The target is a Uma2 family endonuclease from Phaeodactylibacter sp.

Target sequence: MTSLSETVLDLYRWTVEDYHRLGKTGILGEDSRVELLNGQIVQMSPIGNLHAACVDLLGDLFRELLGKSVIIRVQNPVVLNVHSEPEPDLAILKRKENFYADGHPRPEDIQLIVEVADTTLEKDRTVKKQLYASAGITEYWIINLPDQQVEQYLDPFGEDYRLAHTYKSGQAVESVLLGTVPVSTILPQGN

Starting binder sequence: DIDEFFELLNEEGLDDEEREELLLLIRFIEQMSKFGDDENSRKMIKKAKERIREIVEERRRRRR

In silico complex, binder last:
Amino acid sequence: MTSLSETVLDLYRWTVEDYHRLGKTGILGEDSRVELLNGQIVQMSPIGNLHAACVDLLGDLFRELLGKSVIIRVQNPVVLNVHSEPEPDLAILKRKENFYADGHPRPEDIQLIVEVADTTLEKDRTVKKQLYASAGITEYWIINLPDQQVEQYLDPFGEDYRLAHTYKSGQAVESVLLGTVPVSTILPQGN
Amino acid sequence: DIDEFFELLNEEGLDDEEREELLLLIRFIEQMSKFGDDENSRKMIKKAKERIREIVEERRRRRR
């Protein structure tokens, strides 16, 4: 498996504009799960049962905690810069009357990004963390399903976050946006 | 062959939109052929090649 950073020097870097034009050709289709990361079109992993359950559970939780004060975008695009349009599992956005019908959310619209990791942990900890930090996304969570923990990143600086916290069952995430959120309310129970 | 696809950009009768679309499709095939070896990547490459053929055939119909 070739890392994205290893190939970037030799490859054409897609802009968001050209990525959208490519999409209009129909070749990416709605059945192709891709996203644009640092100018490279990459495939997203299949969604398993536990991953889907976690996304649904978080959607319910965030709606309960924040209500109509925000928009909760689920597995839909955000535009971070001219070369990046990821599709995070959840993004908590500032409220906007037209629900971003005039354009995908940009970094200043995003209050929290959550990635739910089952098989994608390395990408979420490296490529996506770097992307979100460099875009100035103030709070980023990885829900680490294999290890049953929440990894929280705060204080973006350059291509990294200066604060990193890991929370396990029995602990609570201390979120700037959400306040105290018990990990038990975040992790789905398999069975 | 990717070189053969790039030569299509020089065909007479293409408008600017067709030329731009061909270029995007060719770049996509080039990128995915280097690193996309899975079934989904092959499907997307196949679709891109089919779309290129459609653009060329549509232009040829206009010239008849």

All structures and effects on binding described here are computed predictions, not measurements.

## Candidate 1: positions 20 and 21

What happens with arginine in place of the binder's Glu20, which grazes target Arg21, and methionine in place of its Glu21, which rests on target Thr25?

Predicted affinity hardly moves, so the starting design remains the parent, the design on which mutations are made. Met21 lies against target Arg21 and Thr25, while Arg20 brings a positive charge near that same target arginine. Added packing and repulsion may cancel.

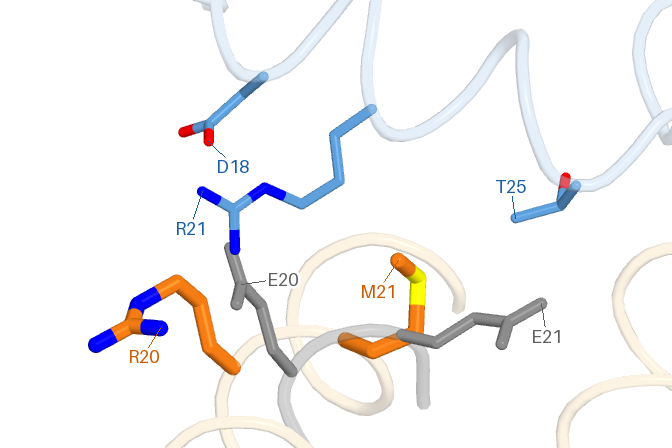
Arginine in place of Glu20 and methionine in place of Glu21, with old side chains gray, new ones orange, and target Asp18, Arg21 and Thr25 blue. These views use one predicted model apiece and draw its polar contacts as dashes; the text goes by what most predictions agree on, which may be fewer bonds.

## Candidate 2: positions 35 and 48

The binder's loop residue Phe35 touches target Leu11, and Ala48 in its third helix touches target Ile27. What comes of valine in place of Phe35 and lysine in place of Ala48?

The pair is expected to reduce affinity greatly, and no reliable binding pose emerges. A long, charged lysine may fit poorly against a hydrophobic isoleucine, though either mutation could be responsible.

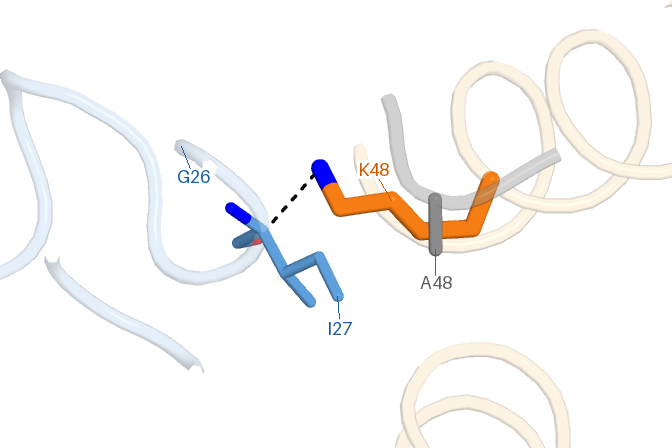
Lysine in place of Ala48, with target Gly26 and Ile27.

## Candidate 3: positions 24 and 48

Leu24, in the binder's second helix, nestles against target Trp14, Asp18 and Arg21, while Ala48 meets target Ile27. How does glutamine in place of each fare?

A large drop in affinity is expected, and the binder cannot be placed with confidence. Both mutations put polar amides into nonpolar contacts, where they probably shed water without finding hydrogen-bond partners.

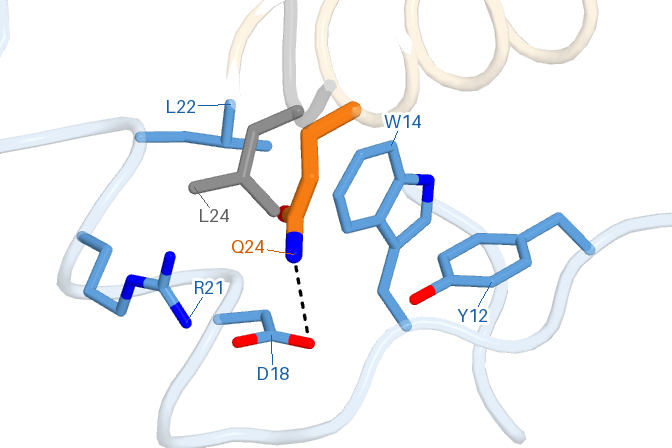
Glutamine in place of Leu24, with target Trp14, Asp18 and Arg21.

## Candidate 4: positions 35 and 38

In the binder's loop, Phe35 leans on target Leu11 and Asp38 hydrogen-bonds to target Gln43. What about glutamine in place of Phe35 and glutamate in place of Asp38?

Together they are expected to enhance affinity, and this candidate becomes the parent. Gln35 hydrogen-bonds to the backbone of target Ile41, and Glu38 both bonds to and lies against target Gln43. Binder Gln31 and Ser41 also gain bonds to this target strand, which seems to suit polar partners.

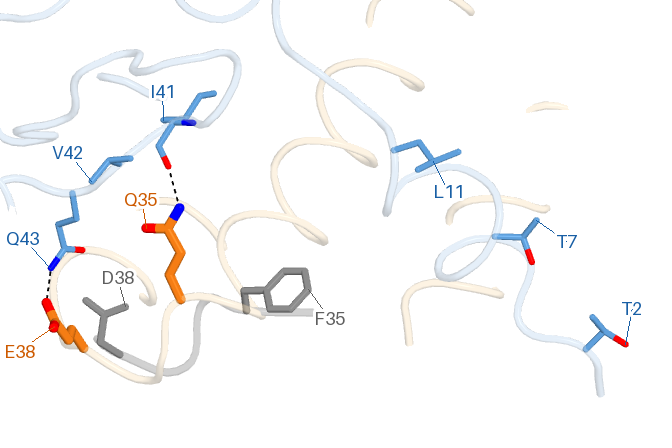
Glutamine in place of Phe35 and glutamate in place of Asp38, with target Leu11, Ile41 and Gln43.

## Candidate 5: positions 25 and 31

Binder Leu25 contacts target Thr25 and Ile27, and Gln31 hydrogen-bonds to target Trp14, Gln40 and the Ile41 backbone. What does arginine in place of each do?

This candidate is expected to reduce affinity sharply and has no dependable pose. Bulky, charged side chains plausibly disrupt both a hydrophobic contact and a close-fitting set of hydrogen bonds.

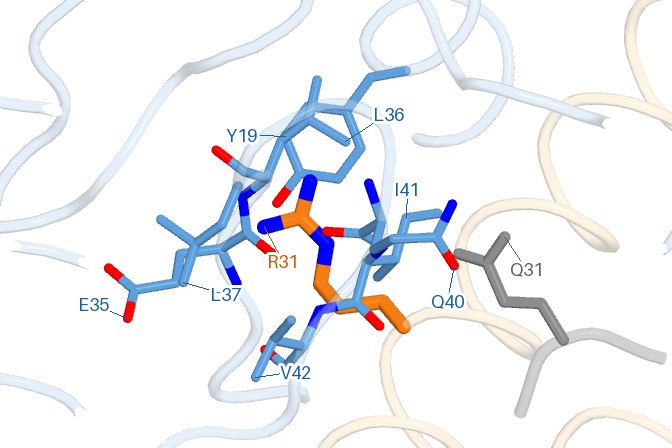
Arginine in place of Gln31, laid onto the parent's pose, with target Gln40, Ile41 and Val42.

## Candidate 6: positions 24 and 38

Binder Leu24 sits against target Trp14, Asp18 and Arg21, and Glu38 bonds to target Gln43. What follows from phenylalanine in place of Leu24 and lysine in place of Glu38?

Reduced affinity is expected. Phe24 keeps the leucine's contacts and adds target Leu22, but Lys38 finds no steady partner, and binder Glu21 and Leu25 leave target Thr25. The lost bond or crowding by the ring could be the cause.

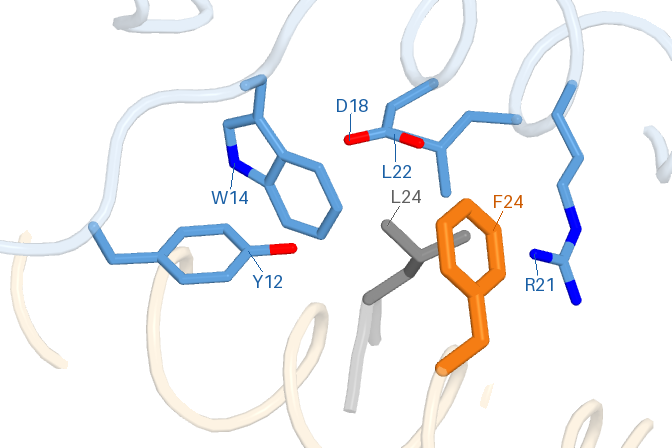
Phenylalanine in place of Leu24, with target Trp14, Asp18, Arg21 and Leu22.

## Candidate 7: positions 6 and 28

Binder Phe6 has no steady target contact, whereas Phe28 sits among target Trp14, Leu22, Ile27, Leu28 and Ile41. How do glutamate in place of Phe6 and tyrosine in place of Phe28 affect binding?

They are expected to reduce affinity greatly. Tyr28 keeps the same neighbours and Glu6 makes no lasting contact, but hydrogen bonds to target Gln40 and Gln43 disappear elsewhere. Burying a hydroxyl in this hydrophobic pocket is probably costly, though Glu6 might also unsettle the binder's fold.

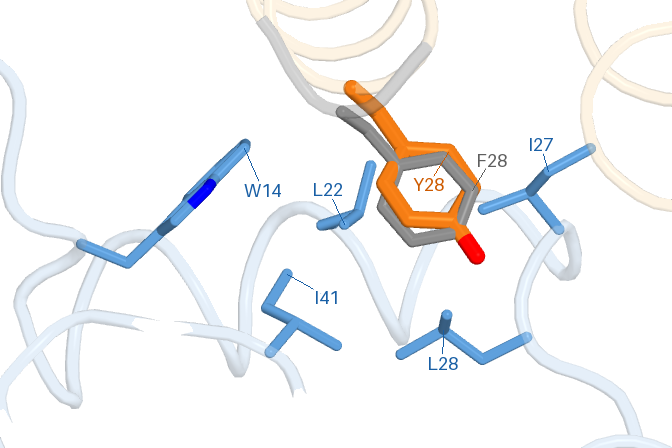
Tyrosine in place of Phe28, with target Trp14, Leu22, Ile27, Leu28 and Ile41.

## Candidate 8: positions 27, 38 and 51

Binder Arg27 hydrogen-bonds to target Tyr12 and touches target Trp14, Glu38 bonds to target Gln43, and Arg51 skims target Ile27. What results from tyrosine in place of Arg27, aspartate in place of Glu38 and lysine in place of Arg51?

The trio is expected to enhance affinity and is carried forward. Tyr27 lies against target Leu9, Tyr12 and Trp14, the restored Asp38 still bonds to target Gln43, and Lys51 meets target Thr25 and Ile27. An aromatic ring may suit the largely nonpolar patch facing position 27, but its contribution is not isolated.

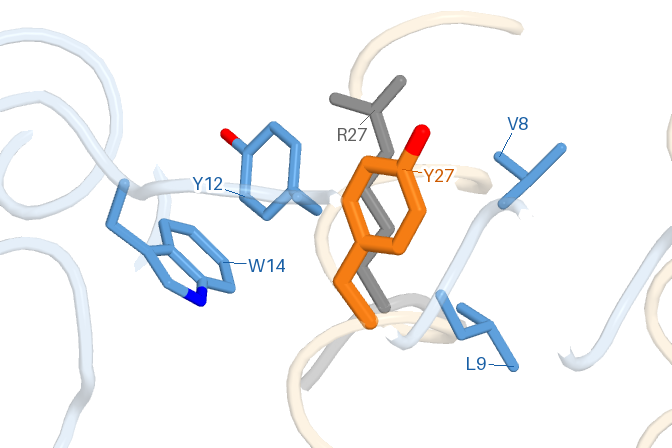
Tyrosine in place of Arg27, with target Leu9, Tyr12 and Trp14.

## Candidate 9: positions 3, 20 and 24

Binder Asp3 hydrogen-bonds to target Ser5, Glu20 now forms a salt bridge with target Arg21, and Leu24 contacts target Trp14, Asp18 and Arg21. What about glutamine in place of Asp3, tryptophan in place of Glu20 and methionine in place of Leu24?

The expected effect is reduced affinity. Gln3 only brushes target Ser5, Trp20 covers target Asp18 and Arg21, and Met24 retains just target Trp14. Binder Glu17 takes over the salt bridge, so looser packing at 24 or the lost hydrogen bond may matter more.

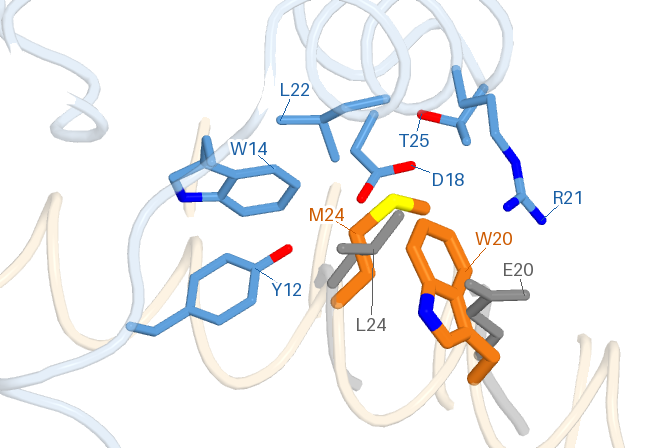
Methionine in place of Leu24 and tryptophan in place of Glu20, with target Trp14, Asp18 and Arg21.

## Candidate 10: positions 20 and 40

Binder Glu20 pairs with target Arg21, and Asn40 hydrogen-bonds to target Gln43 and the Ser32 backbone. How does arginine in place of each perform?

Affinity is expected to stay about level, and the parent stands. Arg20 forms a salt bridge with target Asp18, and Arg40 bonds to the backbone of target Ser32 and Met44. Their respective closeness to target Arg21 and Arg33, plus the loss of binder Asp38's hydrogen bond, may offset those gains.

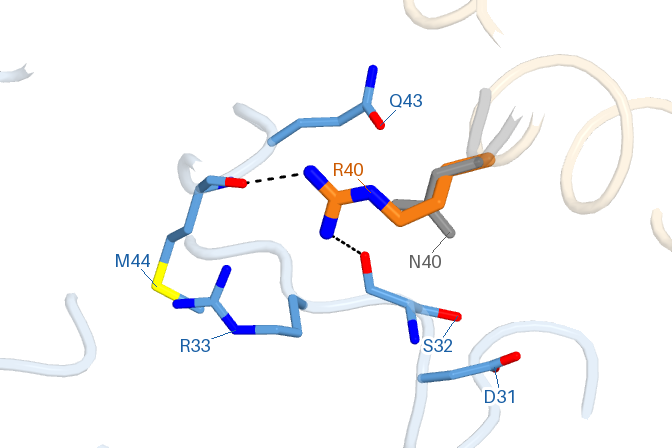
Arginine in place of Asn40, with target Ser32, Arg33, Gln43 and Met44.

## Candidate 11: positions 21, 31 and 51

Binder Glu21 touches target Thr25, Gln31 bonds to target Trp14, Gln40 and Ile41, and Lys51 rests on target Thr25 and Ile27. What happens with proline in place of both Glu21 and Lys51, and lysine in place of Gln31?

These mutations are expected to reduce affinity severely, leaving no trustworthy pose. Prolines likely distort the two helices, and lysine's side chain cannot accept hydrogen bonds as glutamine's does.

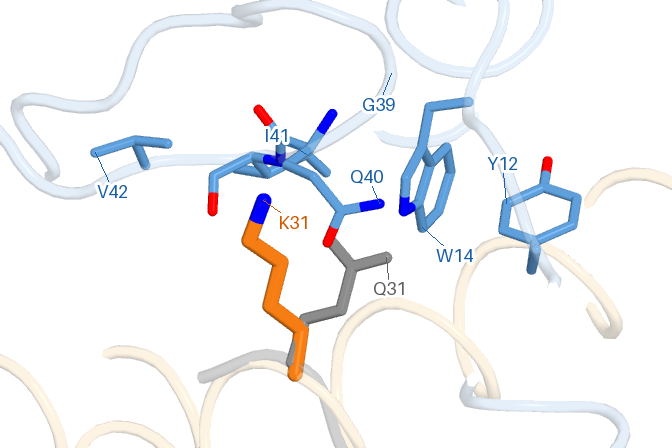
Lysine in place of Gln31, laid onto the parent's pose, with target Trp14, Gln40 and Ile41.

## Candidate 12: positions 7 and 21

What is the effect of alanine in place of the binder's Glu7, which has no steady target contact, and isoleucine in place of its Glu21, which lies on target Thr25?

Enhanced affinity is expected, making this the new parent. Ala7 has no regular partner either, and Ile21 only grazes target Arg21 and Thr25, so the contacts do not explain the gain.

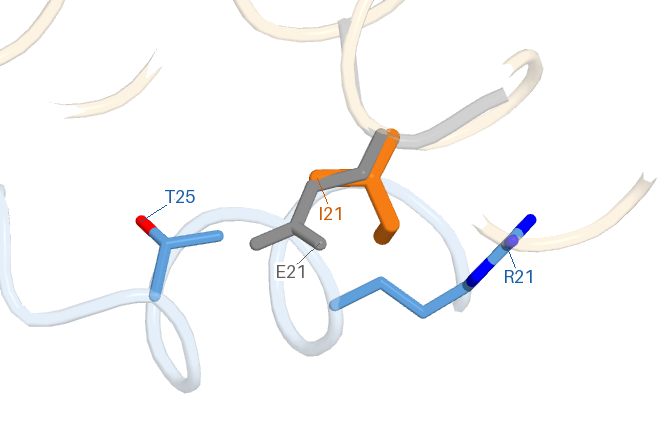
Isoleucine in place of Glu21, with target Arg21 and Thr25.

## Candidate 13: position 34

Binder Lys34 forms a salt bridge with target Asp10. What does alanine in place of Lys34 do?

Predicted affinity is essentially unchanged, and the parent keeps its lysine. Ala34 makes no steady contact, suggesting that the bridge adds little, as is common when water competes for the charges.

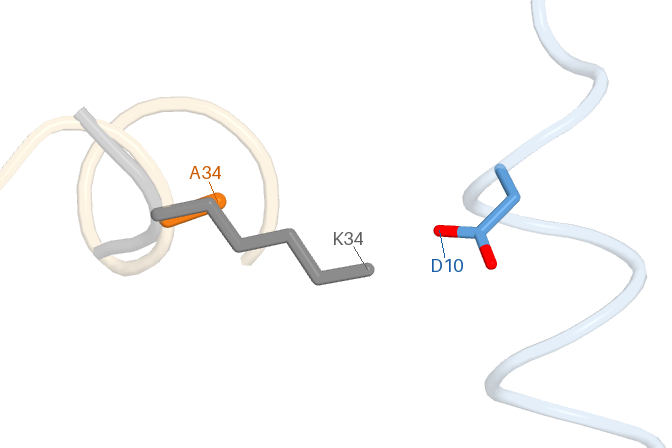
Alanine in place of Lys34, with target Asp10.

## Candidate 14: position 38

Binder Asp38 hydrogen-bonds to target Gln43. How does lysine in place of Asp38 fare alone?

It is expected to reduce affinity. As in candidate 6, Lys38 has no stable partner. Aspartate and glutamate can both accept a hydrogen bond from target Gln43, so this position appears to favor an acceptor.

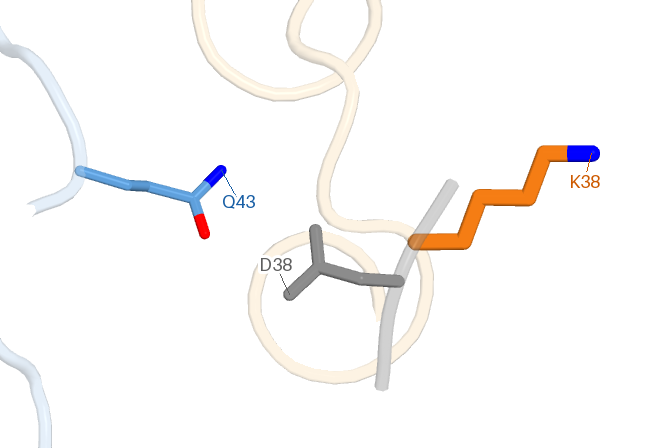
Lysine in place of Asp38, with target Gln43.

## Candidate 15: position 6

Phe6, in the binder's first helix, now touches target Ser5 and Leu9. What comes of leucine in place of Phe6?

This mutation is expected to enhance affinity and joins the parent. Leu6 keeps only target Leu9, while binder Leu24 reaches target Tyr12 and binder Glu30 meets target Glu6 despite their like charges. A smaller hydrophobic side chain may let the helices settle closer.

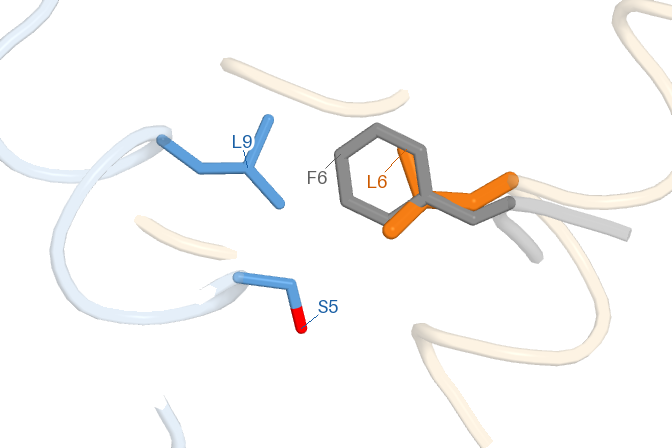
Leucine in place of Phe6, with target Ser5 and Leu9.

## Candidate 16: positions 20, 24 and 27

Binder Glu20 pairs with target Arg21, Leu24 spans target Tyr12, Trp14, Asp18 and Arg21, and Tyr27 covers target Leu9, Tyr12 and Trp14. What about serine in place of Glu20, alanine in place of Leu24 and phenylalanine in place of Tyr27?

Affinity is expected to fall steeply. Ser20 hydrogen-bonds to target Arg21 and Phe27 keeps the ring's contacts, but Ala24 reaches only target Trp14, and binder Leu6 loses target Leu9. Lost packing at 24 is a likely, though unproven, cause.

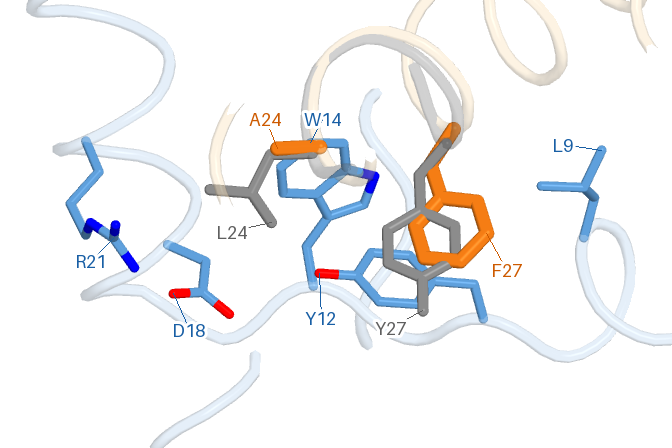
Phenylalanine in place of Tyr27 and alanine in place of Leu24, with target Leu9, Tyr12, Trp14, Asp18 and Arg21.

## Candidate 17: positions 31 and 32

Binder Gln31 now hydrogen-bonds to target Trp14 and the backbone of target Leu9 and Tyr12, while Met32 rests on target Gln43. What follows from leucine in place of Gln31 and aspartate in place of Met32?

The pair is expected to reduce affinity greatly. The binder adopts a different pose, in which neither new residue holds a target contact. Leucine cannot make the bonds that probably orient the binder, and the charge at 32 may add to the damage.

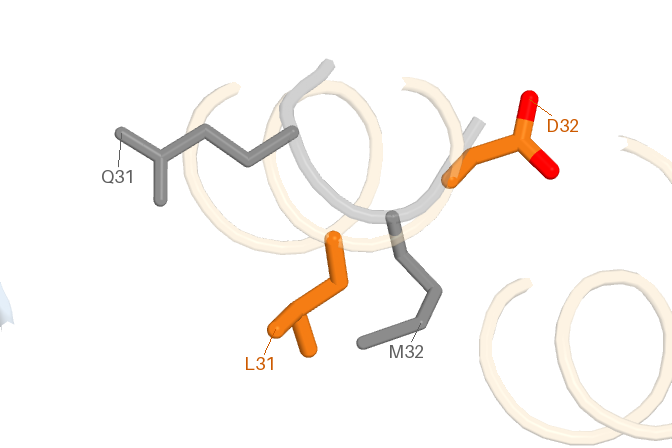
Leucine in place of Gln31 and aspartate in place of Met32, with the parent laid onto the new pose and no target residue close enough to draw.

## Candidate 18: position 20

What happens with tyrosine in place of the binder's Glu20, the salt-bridge partner of target Arg21?

Little change in affinity is expected, and the parent is retained. Tyr20 hydrogen-bonds to target Asp18 and lies against it and target Arg21, apparently an even trade for the bridge.

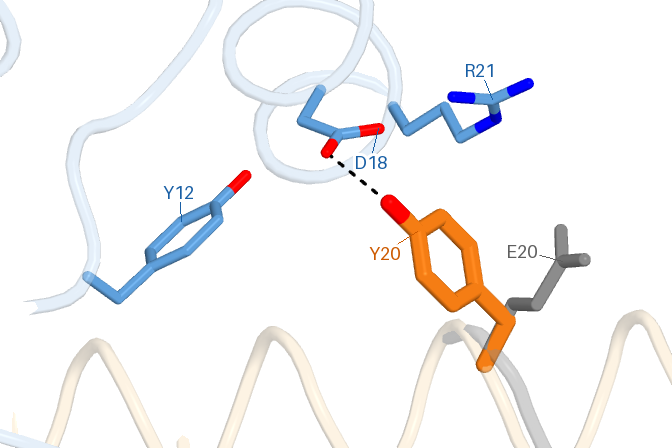
Tyrosine in place of Glu20, with target Tyr12, Asp18 and Arg21.

## What the target wants

Candidate 15 is the best overall, with a confidently modelled interface and much higher expected affinity than the start. It carries six new residues: Leu6, Ala7, Ile21, Tyr27, Gln35 and Lys51.

Final binder sequence: DIDEFLALLNEEGLDDEEREILLLLIYFIEQMSKQGDDENSRKMIKKAKEKIREIVEERRRRRR

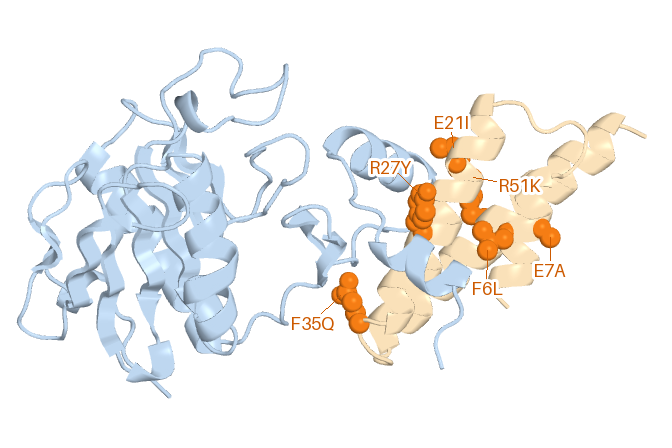
The final complex, with the target pale blue, the binder pale orange and side chains that differ from the start as orange spheres.

The predictions favor a hydrophobic centre on the binder's second helix, gathered around target Trp14: leucine at 24, tyrosine at 27 and phenylalanine in the pocket at 28. Nearby, leucine at 6 suits target Leu9 better than phenylalanine does. They also favor glutamines at 31 and 35 to hydrogen-bond with the target backbone, and an acceptor at 38 for target Gln43. The salt bridges from binder positions 20 and 34 appear dispensable.

The predictions argue against lysine at 38. On the less direct evidence of combined mutations, they also discourage replacing Leu24 or Gln31, adding a hydroxyl at 28, putting prolines in the helices, and setting polar or charged side chains at 25 or 48 against target Ile27.